A protein surface rich in charged and amide side chains is difficult to bind, because polar groups that lose their water need new partners and there is little hydrocarbon to bury in return. The site studied here, on a ketopantoate reductase family protein from Sporosarcina, posed this problem across its helices and loops. The binder was a 121-residue nanobody. All structures and binding outcomes were computed predictions rather than measurements.

Target sequence: MLRKVLINCMINPLTAILQLRNGELLERKHAKILFDELFLEISNAFPEMQESLPKDAIEEVCRKTALNQSSMLKDRLNGNSMEIETIVTAVIKMAEKKGTPLPILKTLEKILFVLDGDDCS

Starting nanobody: QVQLQESGGGLVQAGGSLRLSCAASGTIYKIYAMGWYRQAPGKEREFVAAIWKAGFTAYADSVKGRFTISRDNAKNTVYLQMNSLKPEDTAVYYCAVDATDYRTGLYELYWGQGTQVTVSS

The two are predicted to dock like this:
Amino acid sequence: MLRKVLINCMINPLTAILQLRNGELLERKHAKILFDELFLEISNAFPEMQESLPKDAIEEVCRKTALNQSSMLKDRLNGNSMEIETIVTAVIKMAEKKGTPLPILKTLEKILFVLDGDDCS
Amino acid sequence: QVQLQESGGGLVQAGGSLRLSCAASGTIYKIYAMGWYRQAPGKEREFVAAIWKAGFTAYADSVKGRFTISRDNAKNTVYLQMNSLKPEDTAVYYCAVDATDYRTGLYELYWGQGTQVTVSS
């Protein structure tokens, strides 16, 4: 359960914001830099997951699903509401309960809410 | 409907070459990405190669340097040139295309039926 939520949290926000398919996160220079920085932040907040969820495991998910849209990108491109609370906000709240802020992920959360129509009437 | 037509599979001796083709037709409108996956009996489907709209490519480590992906945008066709083939390349190869259907305007990942590649020692 936590493993899948963290994998989604690594892939969905970045792909939805950048409008990239999963494999492109690894092949676009600055997308990869963002991926690596976000991984370090999440990994530090969830040390209990470090053995079962190394960066290579998440990268392998990206490779296996290289041509796929993430679920969040698919929602965005289809004009549907993105599952920001269940994927992103949940991880932020879990880390905050442990006293570990996630500033990169919080920034991505705000961007996602703006994209999801936060500013539309 | 979007239709994918694969060709180029067959039986080849180790060290030989094959070229796979996959043409997309029907209600296809905008192609974002094209690629190839493969599945050997009793194994999970695995990523082989991808080419995205911006021209970026990716390859599985097991095929780097031996396989080359390319696309012909005018023909909506993706190719996989497979050189220095090994018995472990034996699998059903599936074309995958990330594109819109002009009847819906929605991006989906479409799959071909697969083409058998058999590499004998």

Numbering is sequential along each chain and follows no antibody scheme. Edits always refer to the nanobody, and each mutant was made from and compared with the baseline, the best design up to that point.

## Mutant 1

Y32->F/M34->W, both in CDR1, came out far behind in the prediction. Y32 had hydrogen-bonded to target E24 and the backbone of Q19 while lying against R21 and E24. Phenylalanine, lacking the hydroxyl, kept only the R21 contact. W34, like the methionine, merely grazed target L67, and binder E108 lost its salt bridge to target K74. Either edit could have been responsible.

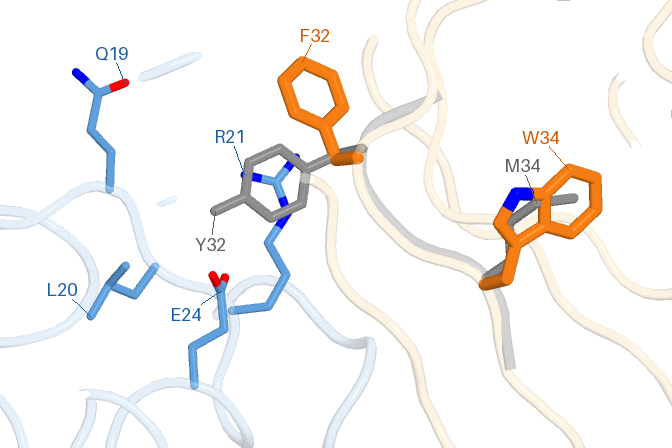
Y32->F/M34->W near target Q19, R21 and E24, with old side chains gray, new ones orange and target residues blue. Only one of the repeated predictions is pictured each time, with dashes for its possible hydrogen bonds; the discussion ignores those that don't recur across predictions.

## Mutant 2

F56->Y/L106->R was predicted to be neutral. Y56 in CDR2 added a hydrogen bond to target R28, and R106 in CDR3 added one to target N78, both retaining the earlier packing. However, binder E108 lost target K74 and binder L109 lost target N68, which may have offset the gains. The baseline was unchanged.

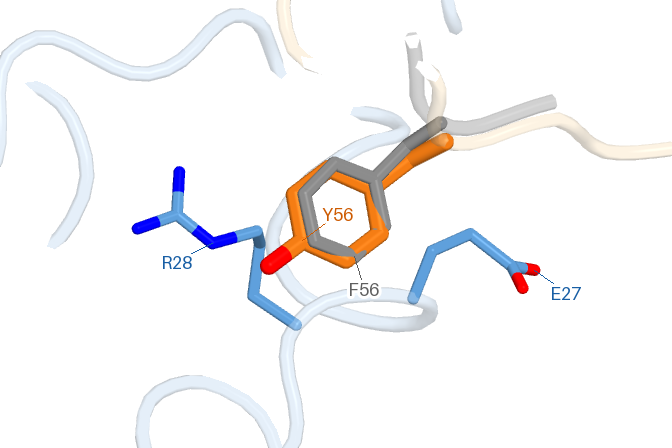
F56->Y beside target E27 and R28.

## Mutant 3

With W52->L/F56->Y, predicted affinity fell sharply. The broad indole of W52 in CDR2 had covered target G23, E24, E27 and A66. In a shifted pose, the smaller leucine met L26, E27 and R63, Y56 moved from target R28 to R63, and binder Y32 lost its hydrogen bonds. Since Y56 had been tolerated in mutant 2, loss of the tryptophan was the likelier cause.

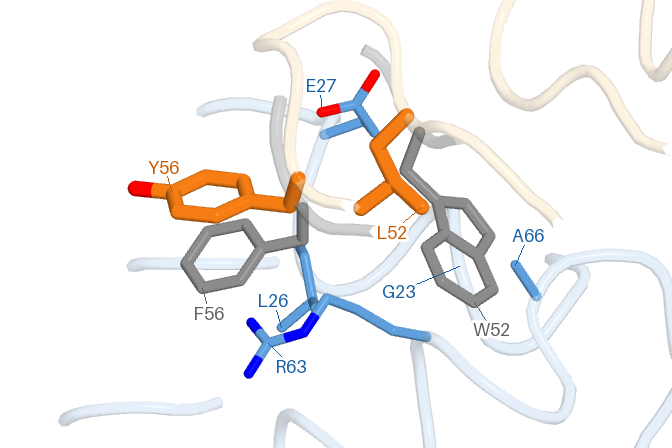
W52->L/F56->Y near target G23, L26, E27, R63 and A66, with the old binder laid onto the new pose.

## Mutant 4

A33->Y/F56->Y was predicted to be strongly deleterious, and no reliable binding mode emerged. A33 in CDR1 had sat just within reach of target L67, while F56 had rested on target R28. A tyrosine at 33 may have been too large for the space available.

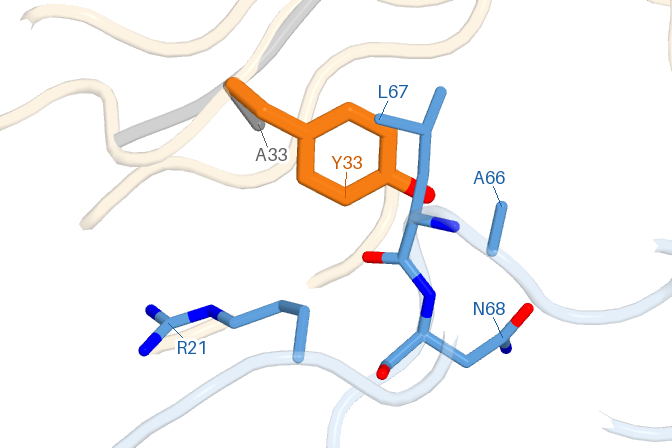
A33->Y laid onto the earlier design's pose, near target R21, A66, L67 and N68.

## Mutant 5

For W52->Q/Y107->H, predicted affinity decreased greatly, and the nanobody could not be placed with confidence. Y107 in CDR3 had only brushed target R21, Q69, L77 and N78. Replacing the extensively packed indole at 52 with a flexible amide was plausibly the greater disturbance.

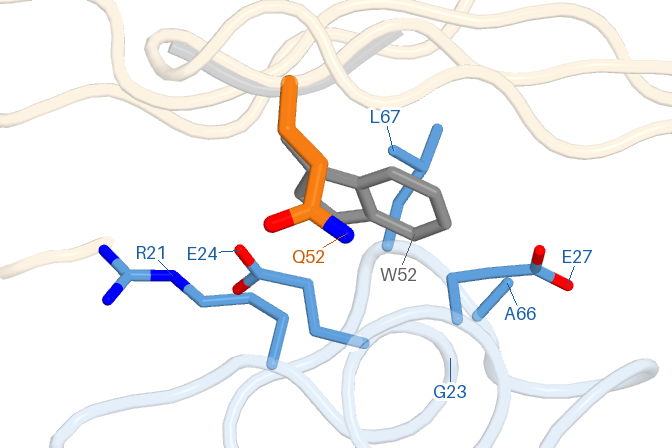
W52->Q laid onto the earlier design's pose, near target G23, E24, E27 and A66.

## Mutant 6

F56->L/L106->Y came out ahead in the prediction. Whereas F56 had contacted only target R28, leucine packed against E24, E27 and R28. Charged side chains have hydrocarbon stems, which a branched aliphatic residue may have fitted better than a flat ring. Y106 maintained the contact with target N78, and the backbone of binder Y107 gained a hydrogen bond to target Q69. The two edits were carried forward together as the new baseline.

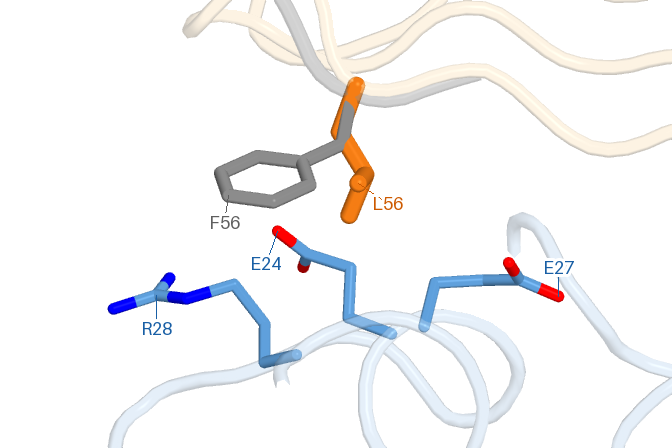
F56->L beside target E24, E27 and R28.

## Mutant 7

Predicted affinity fell steeply with Y106->F/L109->F, both in CDR3. F106 still lay against target N78, and F109 against target L67, so the contacts did not explain the loss.

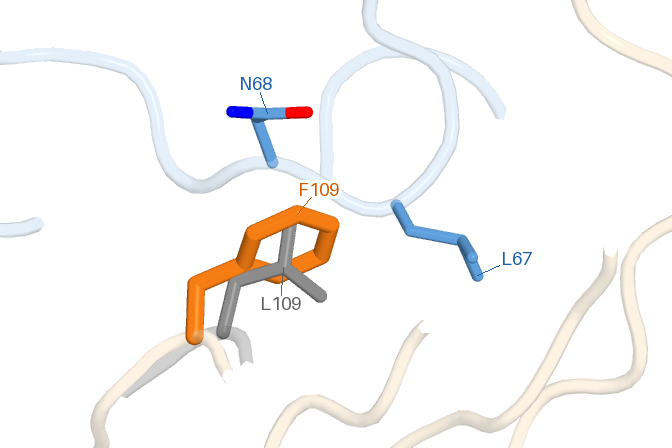
L109->F beside target L67 and N68.

## Mutant 8

W52->N/Y106->S finished far behind in the prediction and yielded no dependable pose. W52 had spanned target G23, E24, E27, A66 and L67, and Y106 had met target N78. Two small polar residues probably could not replace that much aromatic surface.

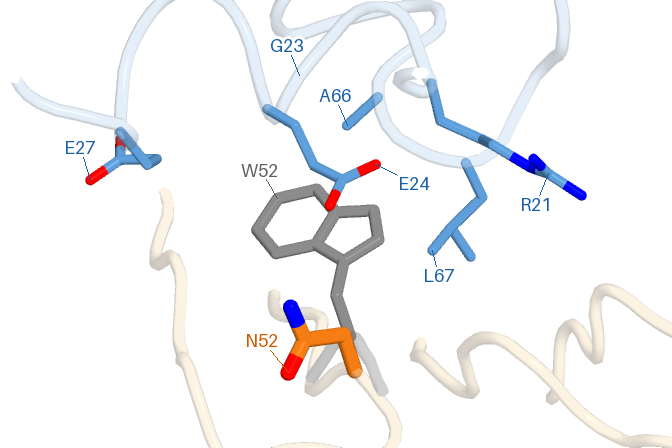
W52->N laid onto the earlier design's pose, near target G23, E24, E27, A66 and L67.

## Mutant 9

Y32->G/L109->V left predicted affinity about the same. Glycine gave up the tyrosine's packing and its hydrogen bond to target E24, retaining only a faint contact with R21. V109 met target N68 instead of L67. Elsewhere, binder A33 reached target L67, W52 reached R21 and Y37 bonded to the R63 backbone, while several other contacts lapsed. These adjustments may have compensated, and Y32 was evidently dispensable in this combination. Neither edit was kept.

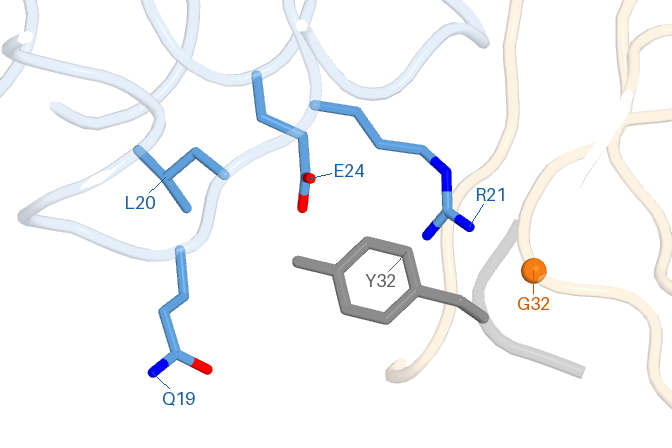
Y32->G near target Q19, R21 and E24.

## Mutant 10

Y107->N/E108->D, in CDR3, was predicted to be deleterious. Position 107 exchanged its backbone hydrogen bond to target Q69 for packing against L77 and two hydrogen bonds to N78. D108 preserved the salt bridge to target K74, but binder W52 lost target E27. The added polar contacts may not have repaid the cost of shedding water.

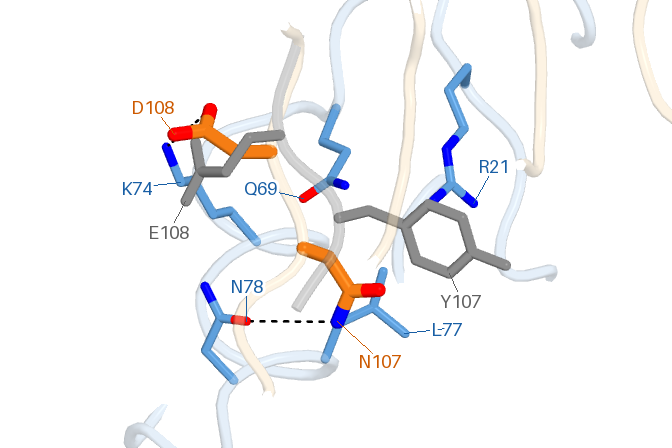
Y107->N/E108->D near target Q69, K74, L77 and N78.

## Mutant 11

With G35->R/Y106->F, predicted affinity decreased sharply and no credible complex formed. G35 in CDR1 had been at the edge of contact with target L67, where a long, charged side chain might not fit. However, F106, which replaced the tyrosine against target N78, had also been present in the poorly ranked mutant 7, so the cause remained ambiguous.

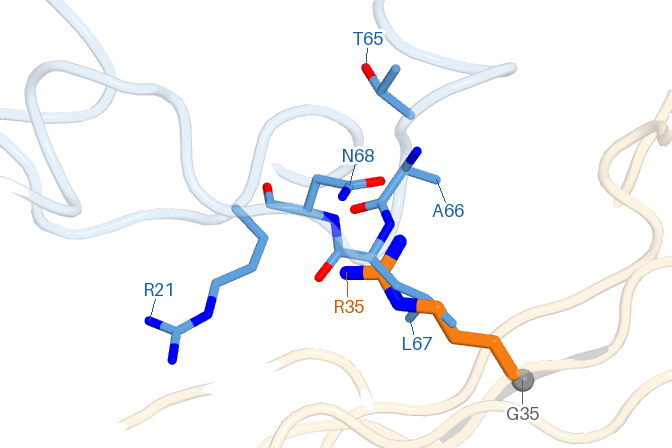
G35->R laid onto the earlier design's pose, near target T65, A66, L67 and N68.

## Mutant 12

Y32->I/Y107->V came out well behind in the prediction, with its placement unresolved. Y32 had engaged target R21 and E24, and the Y107 backbone had bonded to target Q69. Because glycine had been tolerated at 32, loss of that ring was an insufficient explanation. The beta-branched replacements may have altered the loop conformations.

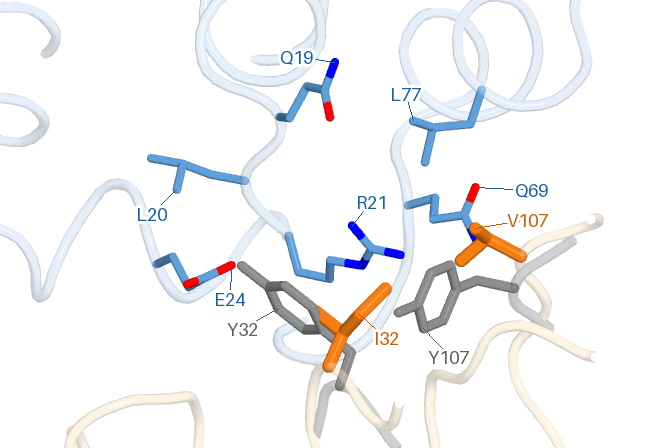
Y32->I/Y107->V near target R21, E24, Q69 and L77.

## Mutant 13

Predicted affinity rose with D98->E/L109->I, both in CDR3. D98 had formed a salt bridge with target R21. Glutamate, one methylene longer, retained it, packed against R21 and L67, and hydrogen-bonded to Q69. I109 contacted target N68 as well as L67.

Binder A33 gained contact with target L67, and Y37 and W52 gained hydrogen bonds to the backbones of target R63 and A66, respectively. Binder Y37 and A50 lost L67, and Y107 lost Q69. The glutamate's longer reach and the isoleucine's different branching could both have contributed. This mutant became the baseline.

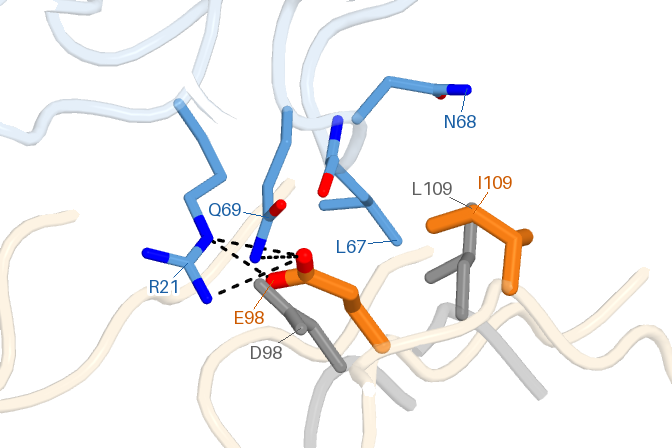
D98->E/L109->I near target R21, L67, N68 and Q69.

## Mutant 14

Y32->W/A33->P was predicted to be highly deleterious and gave no trustworthy pose. Y32 had lain against target R21 and E24, and A33 now packed directly against target L67. A larger ring beside a backbone-constraining proline may have distorted CDR1.

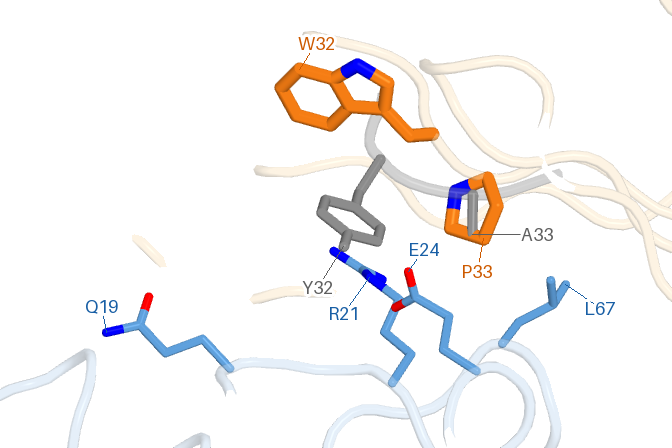
Y32->W/A33->P near target R21, E24 and L67.

## Mutant 15

L56->Y/Y106->R came out behind in the prediction. Y56 hydrogen-bonded to and packed against target R28 but gave up the leucine's contacts with E24 and E27, while R106 still met target N78. Together with mutant 2, this suggested that broad packing at 56 was worth more than one hydrogen bond, although the edit at 106 could also have mattered.

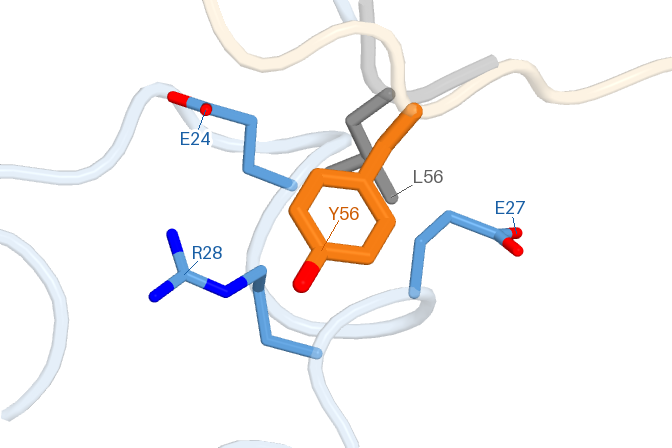
L56->Y beside target E24, E27 and R28.

## Mutant 16

W52->F/Y107->R caused a large decrease in predicted affinity, and the complex could not be modelled confidently. Phenylalanine was smaller than W52 and lacked the ring NH available for hydrogen bonding, in this baseline to the backbone of target A66. R107 also introduced positive charge where tyrosine had grazed target R21 and Q69. Either change could have disrupted the interface.

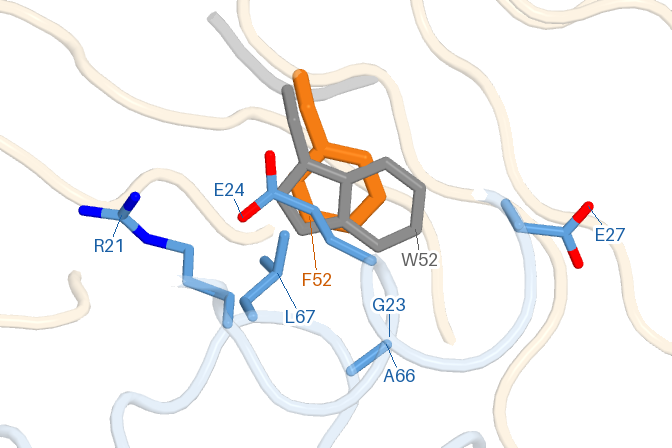
W52->F laid onto the earlier design's pose, near target G23, E24, E27 and A66.

## Final design and site preferences

The best design was mutant 13, carrying F56->L/D98->E/L106->Y/L109->I. It came out ahead of the starting nanobody in the prediction, with a confidently modelled interface.

Final nanobody: QVQLQESGGGLVQAGGSLRLSCAASGTIYKIYAMGWYRQAPGKEREFVAAIWKAGLTAYADSVKGRFTISRDNAKNTVYLQMNSLKPEDTAVYYCAVEATDYRTGYYEIYWGQGTQVTVSS

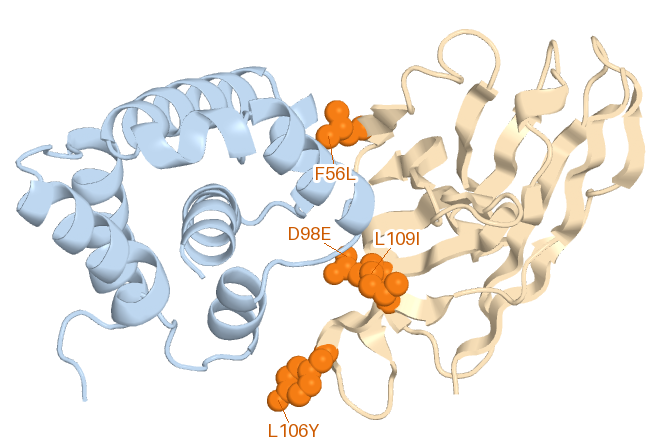
The final complex, with the target pale blue, the binder pale orange and side chains that differ from the start as orange spheres.

The predictions favored tryptophan at binder position 52, covering target G23, E24, E27 and A66. Every mutant that replaced it fell far behind, although each carried a second edit. They also favored leucine at 56 across target E24, E27 and R28, glutamate at 98 reaching R21, L67 and Q69, tyrosine at 106 against N78, and isoleucine at 109 against L67 and N68. These four entered in pairs, so their individual contributions were unresolved.

The unedited framework completed the modelled interface: binder Y37 bonded to the backbone of target R63, K64 and A66, F47 packed against R63 and A66, and E44 paired with K64. Tyrosine at 32 suited target R21 and E24, though one mutant managed without it.

The predictions disfavored mutants with bulky residues at 33, 34, 35 or 109, all near target L67, along with those carrying proline at 33, phenylalanine at 106 or a replacement for Y107. Overall, they favored side chains that packed across several target residues while preserving the salt bridge to target R21, and extra hydrogen bonds did not reliably increase predicted affinity.